The site on human FAM72A posed a problem of mixed chemistry. Aromatic and aliphatic side chains, many of them on loops, lay among lysines, carboxylates and amides, so a binder had to cover nonpolar surface while leaving the polar groups a partner or access to water. All structures and outcomes described here were predicted by a model, and none was measured.

The target sequence was MSTNICSFKDRCVSILCCKFCKQVLSSRGMKAVLLADTEIDLFSTDIPPTNAVDFTGRCYFTKICKCKLKDIACLKCGNIVGYHVIVPCSSCLLSCNNGHFWMFHSQAVYDINRLDSTGVNVLLWGNLPEIEESTDEDVLNISAEECIR

The starting minibinder, of 74 residues, was GIIEKIIEIIRKIYRKLKKITDKLLKRNDKLIEKEKKEGLSKKEKIEKRIILYIARILVRLQIMLIRLGYILAQ

The two are predicted to dock like this:
């Protein structure tokens, strides 16, 4: 029995919004703490937020671990709000705590706790009706073959 | 050491930029709310544009300062 991507089922689900224009960027946000320092706050999400953001700029690599990244910008106002991990390095794959590859900077994005359908309780990640749950590694459908251009 | 002093200077600058940015974004929030209720005057529309331009630059500087501090702490 292998642990799931994490024991994050008790984490609150957040709505993520652009600080500049208030556009909702994702309804499936999670507060993330990268391995790094206390003053670097990030949010993450699992489902691509492509209805609210688009890629901007060129791909770049992290200096420490050579992850391939690309910045994302709010579609409504054009400001950079975060980045996508296009190709995670092997060490990040082995140490990836929550499995999310869409990241948002807390300097440009804020969060609101999301309530469940009753409107009384905070929605938790363990309570989300998520699609990828039942399929064994259907996540491999994001393989590079479909993006060979 | 010297590197630690540089990192602390970077963090002080970051905190100053964050304070200024937070004030600008709070003013922007008030302008957004007023726009929804009653619209904005020509002067207020110009003010909002200037505030967002400055806040955009300051947020980019904050992100760069955080990245620089992280690299130096390695």
């Amino acid at each position: 029995m292998s642990t799931n991507i994490c024991s994050f089922k008790d984490r609150c689900v957040s709505i993520l919004c652009c600080k500049f224009c208030k556009q909702v960027l994702s309804s499936r946000g999670m507060k993330a703490v990268l391995l790094a320092d206390t003053e670097i706050d990030l949010f993450s999400t699992d489902i691509p937020p492509t209805n609210a953001v688009d890629f901007t700029g060129r791909c770049y690599f992290t200096k420490i671990c050579k992850c391939k990244l690309k910045d994302i910008a709010c579609l409504k106002c054009g400001n950079i709000v975060g980045y996508h991990v296009i190709v995670p390095c092997s060490s990040c794959l082995l140490s990836c705590n929550n499995g999310h590859f869409w990241m948002f900077h807390s300097q440009a994005v804020y969060d609101i706790n999301r309530l469940d359908s009753t409107g009384v309780n905070v929605l938790l990640w363990g309570n989300l009706p998520e699609i990828e749950e039942s399929t064994d590694e259907d996540v491999l459908n994001i393989s590079a073959e479909e993006c060979i251009r | 050491g010297i590197i630690e002093k540089i990192i602390e200077i970077i963090r002080k600058i970051y905190r100053k930029l964050k304070k200024i940015t937070d004030k600008l974004l709070k003013r922007n929030d008030k302008l957004i709310e007023k726009e929804k209720k009653e619209g904005l005057s020509k002067k207020e529309k110009i003010e909002k544009r200037i505030i967002l331009y400055i806040a955009r630059i300051l947020v980019r500087l904050q992100i760069m300062l955080i990245r620089l501090g992280y690299i130096l702490a390695q």

The binder's first helix ran from the target's Asp37 and Glu39 to its Lys19, Phe20 and Lys22. The second ran back from Phe20, past the target's Gln107 and His105, to its Lys63 and Ile64. Each mutant was made from, and compared with, the best binder so far, called the reference.

The first mutant changed isoleucine 63 to threonine and arginine 67 to isoleucine, and was predicted to destabilize the complex greatly. In the reference, Ile63 rested against the target's His105 and Gln107, while Arg67 only grazed its Tyr60, Asp71 and His105. The mutant could not be placed reliably. A smaller, polar threonine may have covered the site poorly, but the substitutions could not be judged separately.

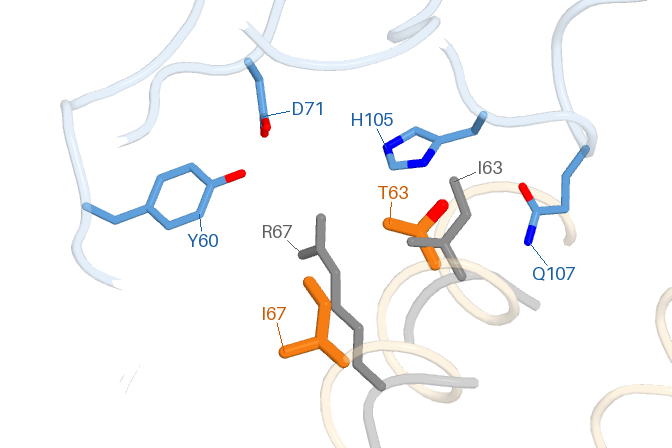
Isoleucine 63 to threonine and arginine 67 to isoleucine, with old side chains gray, new ones orange, and target Tyr60, Asp71, His105 and Gln107 blue. Each close-up shows one of several predicted models, with close polar atoms joined by dashes; the text follows the consensus of the predictions, so the two can differ.

Changing asparagine 28 to leucine, valine 59 to phenylalanine and arginine 67 to isoleucine was also predicted to be strongly destabilizing. No dependable binding mode emerged. Leucine could not reproduce the hydrogen bond from Asn28 to the backbone of target Phe20, and phenylalanine perhaps crowded the space that Val59 occupied against target Phe20 and Gln107.

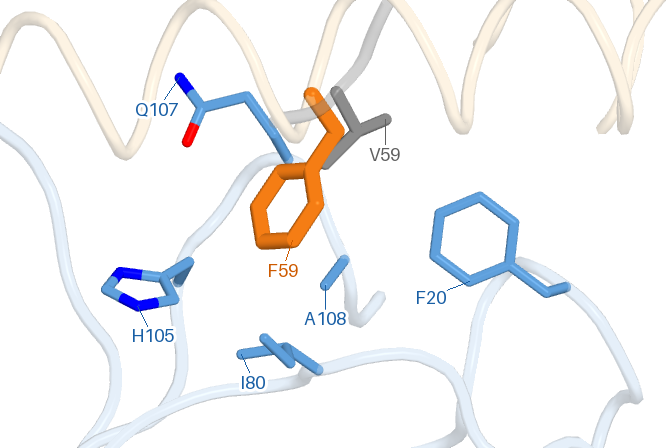
Valine 59 to phenylalanine, among target Phe20, Ile80, His105, Gln107 and Ala108.

Valine 59 to alanine, isoleucine 63 to phenylalanine and tyrosine 70 to glutamine together brought a large predicted destabilization. The original residues all lay against the target, Tyr70 at its Ala36 and Ile64. Reshaping this face of the second helix plausibly spoiled the fit, although the mutant's position was too uncertain to show how.

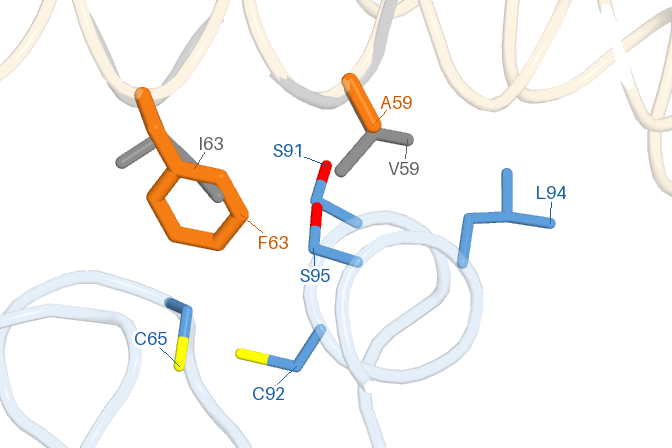
Valine 59 to alanine and isoleucine 63 to phenylalanine, with the old binder laid onto the new pose near target Cys65, Cys92 and Leu94.

With arginine 15 to tyrosine, asparagine 28 to tyrosine and arginine 56 to asparagine, the complex was predicted to be severely destabilized. Arg15 had formed a salt bridge with target Glu39, and Asn28 and Arg56 had made hydrogen bonds to the target's Phe20 backbone and Asn79, respectively. Disturbing these polar links together may have been costly, but there was no trustworthy structure to confirm it.

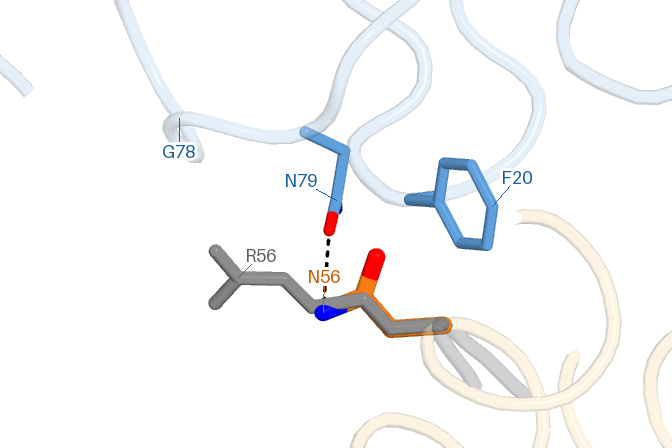
Arginine 56 to asparagine, beside target Phe20, Gly78 and Asn79.

Leucine 25 to phenylalanine, paired with isoleucine 71 to glutamine, was predicted to stabilize the complex greatly. Both positions kept their target partners, Lys19 and Phe20 for Phe25 and Lys63 for Gln71. An aromatic ring may have suited Phe20 better, and an amide the surroundings of a charged lysine. Elsewhere, binder Tyr14 settled against target Gln107 and binder Arg67 gained a salt bridge to target Asp71. Neither substitution could be credited alone, and both entered the reference.

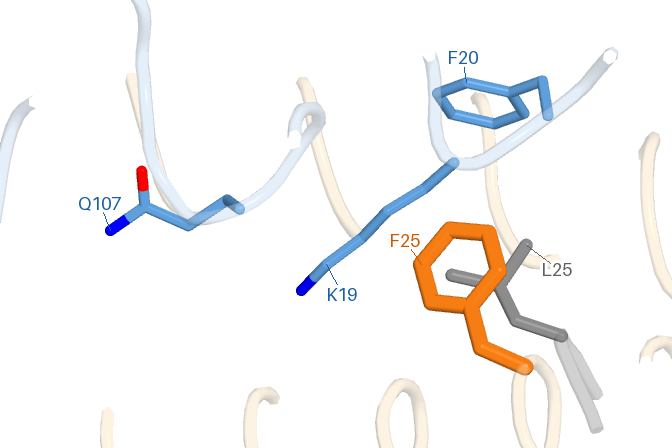
Leucine 25 to phenylalanine, with target Lys19, Phe20 and Gln107.

The combination of phenylalanine 25 to tryptophan, alanine 55 to leucine and glutamine 74 to glutamate was predicted to destabilize the complex substantially. Trp25 added a hydrogen bond to the backbone of target Gln107, and Glu74 paired with target Lys63. However, the binder shifted, its Asp29 and Ile32 lost their hold on target Lys22, and its Arg67 approached the like charge of target Arg58. Extra bulk beside target Phe20 may have levered the helices out of place.

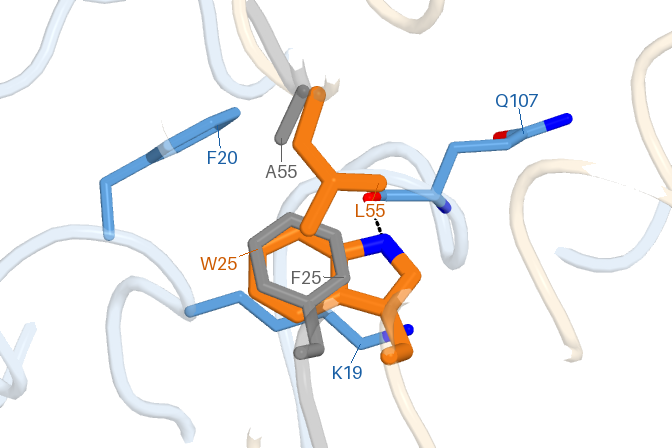
Phenylalanine 25 to tryptophan and alanine 55 to leucine, near target Lys19, Phe20 and Gln107.

For arginine 15 to tyrosine, phenylalanine 25 to glutamate and glutamine 62 to leucine, the prediction was again a large destabilization. The binder found no convincing position. Likely costs included a carboxylate in place of the ring that covered target Phe20 and the loss of a charge facing target Glu39. The contact of Gln62 with target Gln107 may also have suffered.

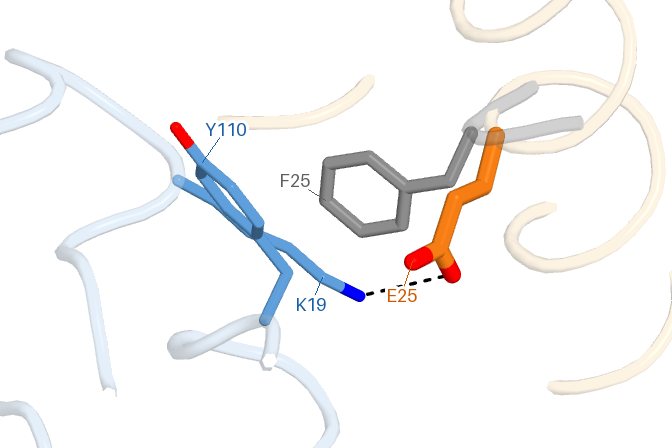
Phenylalanine 25 to glutamate, with the old binder laid onto the new pose near target Lys19 and Tyr110.

A mutant carrying serine 41 to asparagine, leucine 52 to phenylalanine and arginine 67 to isoleucine was predicted to stabilize the complex, and became the reference. Leu52 had met only Phe20 on the target, whereas Phe52 also reached Cys77 and Asn79. This broader cover may have outweighed the loss of Arg67's bonds to target Tyr60 and Asp71. Neither Ile67 nor Asn41, in the binder's loop, made lasting contact.

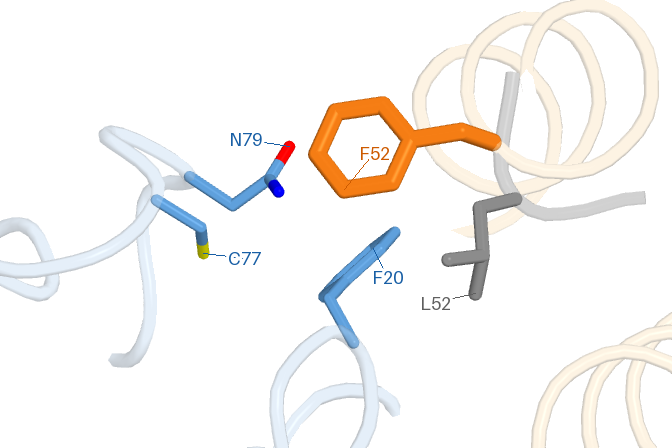
Leucine 52 to phenylalanine, beside target Phe20, Cys77 and Asn79.

Tyrosine 14 to arginine, asparagine 41 to serine and isoleucine 67 to arginine left predicted stability about the same, and the reference stood. Position 14 exchanged a hydrogen bond to target Gln107 for salt bridges to target Asp37 and Glu39, and Arg67 rejoined target Tyr60 and Asp71. Losses elsewhere possibly offset these gains: binder Asn28 gave up its hydrogen bond, and binder Phe52 left target Cys77.

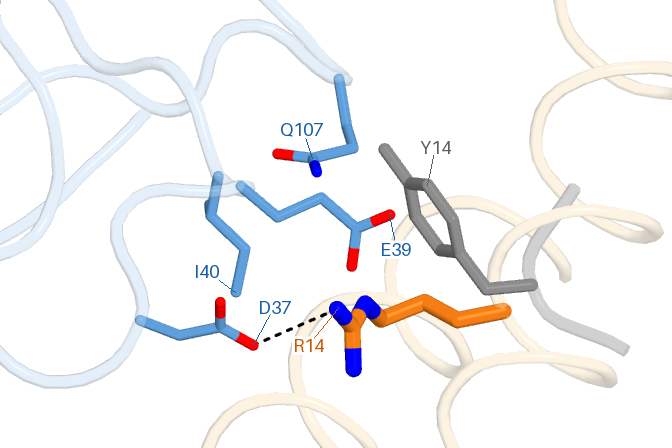
Tyrosine 14 to arginine, among target Asp37, Glu39, Ile40 and Gln107.

Tyrosine 14 to arginine and isoleucine 67 to arginine, now joined by tyrosine 70 to glutamate, were predicted to stabilize the complex slightly. Arg14 paired with target Glu39 and lay against target Ile40, while Arg67 again engaged target Tyr60 and Asp71. Glu70 touched the target's Leu34, Ala36 and Ile64, presumably through its methylene groups. The arginines suited their acidic neighbours, but the contacts did not explain why this mutant fared better than the preceding one. All three substitutions were carried forward.

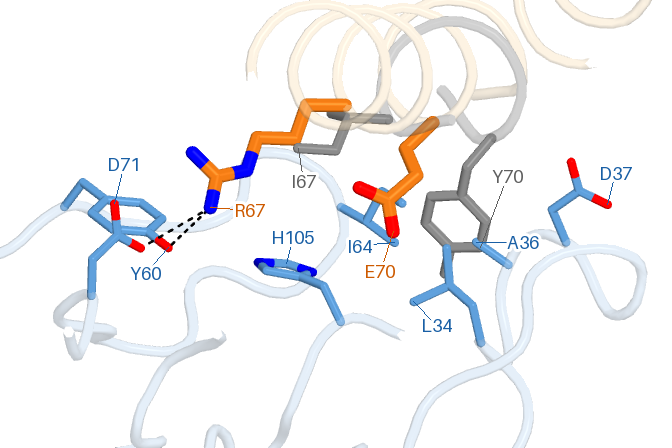
Tyrosine 70 to glutamate and isoleucine 67 to arginine, with target Leu34, Ala36, Tyr60, Ile64 and Asp71.

Asparagine 28 to phenylalanine, phenylalanine 52 to valine and glutamine 71 to aspartate were together predicted to be roughly neutral, and were not kept. Val52 scarcely reached target Phe20, but Phe28 now leaned on that residue in place of the old hydrogen bond, so one nonpolar contact may have compensated for another. Asp71 stayed against target Lys63 without forming a salt bridge.

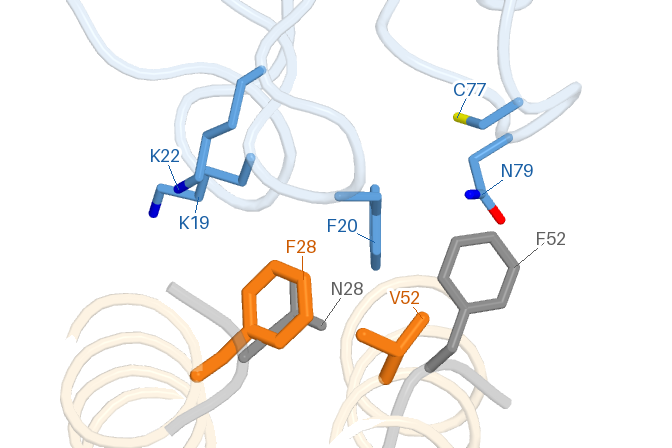
Asparagine 28 to phenylalanine and phenylalanine 52 to valine, around target Phe20, Lys22 and Cys77.

Changing glutamate 4 to arginine, glutamate 8 to arginine and phenylalanine 52 to leucine made little difference to predicted stability, leaving the reference in place. The charge reversals fell at first-helix positions with no persistent target contact, which probably explained their tolerance. Leu52 kept target Phe20 but lost Cys77, and the hydrogen bonds from binder Asn28 and Arg56 lapsed without evident net cost.

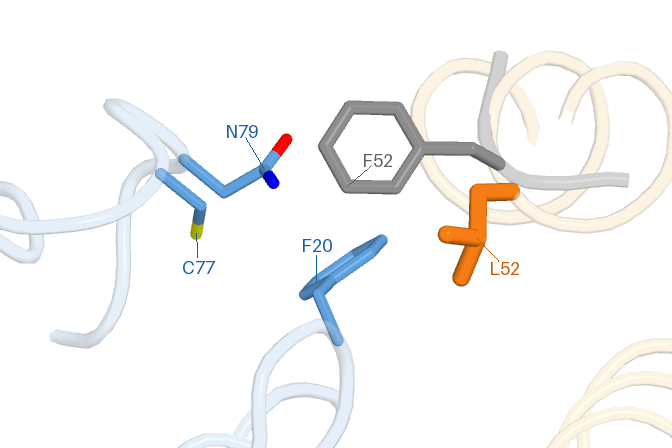
Phenylalanine 52 to leucine, beside target Phe20, Cys77 and Asn79.

Arginine 15 to histidine with glutamine 71 to glutamate was predicted neither to stabilize nor to destabilize the complex appreciably, and was set aside. Glu71 gained a salt bridge to target Lys63. Meanwhile His15 held target Glu39 by only a hydrogen bond, and binder Arg11 and Arg14 lost their salt bridges. Charge pairing gained on one helix seemed to balance that lost on the other.

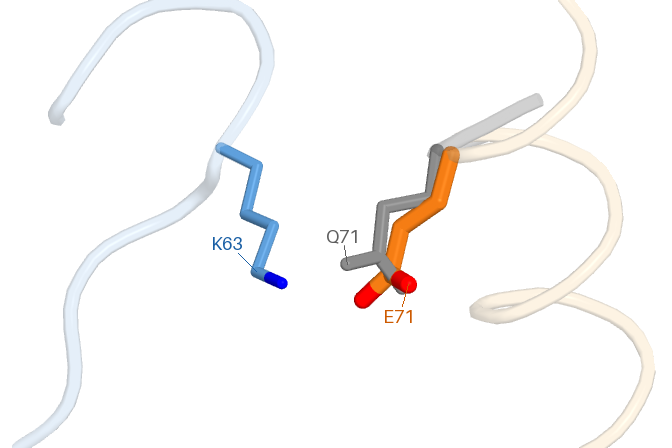
Glutamine 71 to glutamate, next to target Lys63.

Predicted stability was likewise little changed by asparagine 28 to histidine and phenylalanine 52 to leucine, and neither was adopted. His28 merely brushed target Phe20, without the backbone hydrogen bond, and Leu52 again fell short of target Cys77. This suggested that neither interaction was essential in this reference.

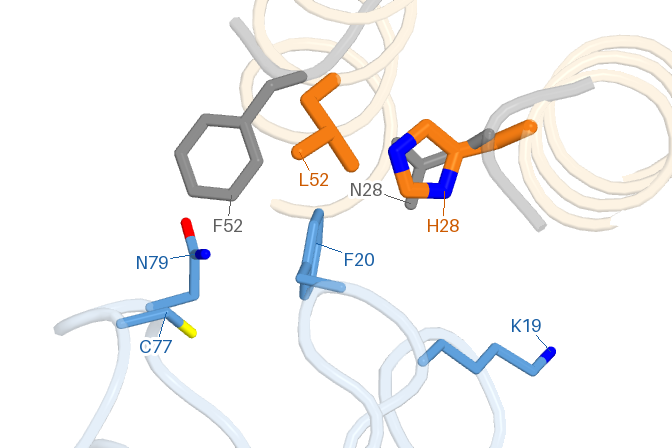
Phenylalanine 52 to leucine and asparagine 28 to histidine, with target Lys19, Phe20, Cys77 and Asn79.

A mutant with aspartate 29 to asparagine, glutamate 35 to asparagine and arginine 67 to isoleucine was predicted to destabilize the complex slightly. Asn29 still touched target Lys22 but could not form the salt bridge, and Ile67 abandoned target Tyr60 and Asp71. Position 35 had no regular partner before or after. The lost charge pairs were the likely cause, though Ile67 had earlier been part of a stabilizing combination.

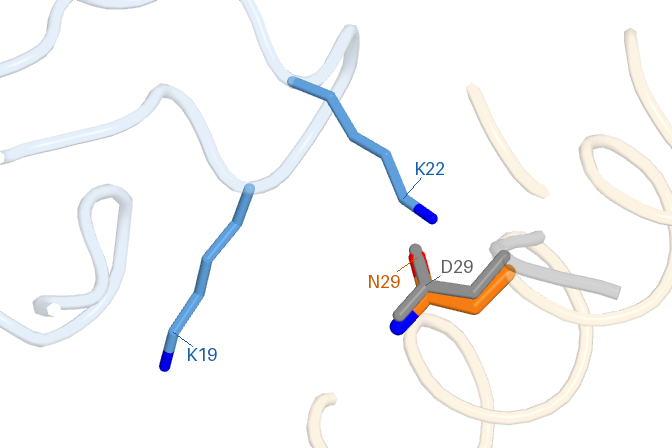
Aspartate 29 to asparagine, near target Lys19 and Lys22.

Arginine 56 to asparagine and glutamine 71 to tryptophan gave a small predicted destabilization. The shorter Asn56 remained on target Phe20 but no longer reached target Asn79, and Trp71, for all its size, found no partner beyond target Lys63. Binder Val59 also drew away from target Phe20, and binder Arg14 lost its salt bridge, so the cost may have been spread across the interface.

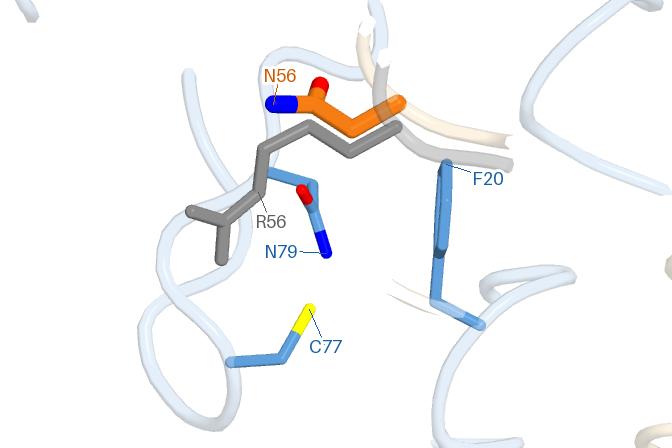
Arginine 56 to asparagine, with target Phe20, Cys77 and Asn79.

With asparagine 28 to arginine, asparagine 41 to serine and phenylalanine 52 to leucine, the complex was predicted to be about as stable as before, and the reference was retained. Arg28 donated hydrogen bonds to the backbone of target Lys19 and Phe20, but brought its positive charge close to target Lys22. Attraction and repulsion may have roughly cancelled, while Leu52 maintained contact with target Phe20.

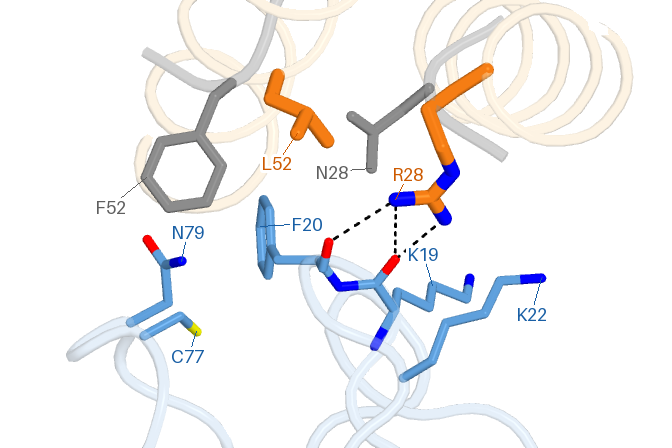
Asparagine 28 to arginine and phenylalanine 52 to leucine, among target Lys19, Phe20, Lys22 and Cys77.

The best design overall was the tenth mutant, predicted to form a far more stable complex than the starting binder, with a confidently modelled interface. It differed from the start in carrying Arg14, Phe25, Asn41, Phe52, Glu70 and Gln71.

Its sequence was GIIEKIIEIIRKIRRKLKKITDKLFKRNDKLIEKEKKEGLNKKEKIEKRIIFYIARILVRLQIMLIRLGEQLAQ

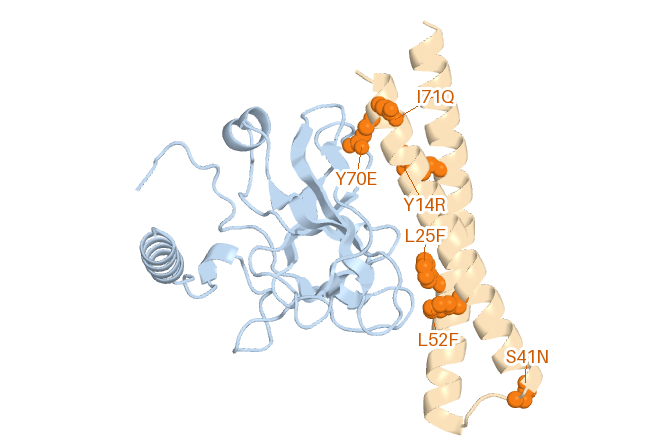
The whole final complex, with the target pale blue, the binder pale orange and the side chains that differ from the start as orange spheres.

The predictions favored a binder that surrounded target Phe20, using Phe25, Phe52, Arg56 and Val59. The one large gain came with phenylalanine at position 25 and glutamine at 71 together, whereas position 52 later accepted leucine and position 28 several different side chains. Along the second helix, the favored design kept the moderately sized Val59, Gln62, Ile63 and Ile66 against the target's Gln107, His105 and Ile40. Around this core, the predictions leaned more mildly toward complementary charges: arginines at binder positions 11, 14 and 15 for target Asp37 and Glu39, aspartate at 29 for target Lys22, and arginine at 67 for target Asp71 and the nearby Tyr60.

The changes to avoid were seen only in combinations. Neutralizing binder position 29 or shortening position 56 accompanied slight predicted losses in the final design. Large ones accompanied replacing the polar residues at 15, 28 and 56 together, placing a carboxylate at 25, adding bulk at both 25 and 55, or altering the size or polarity of the branched side chains at 59 and 63.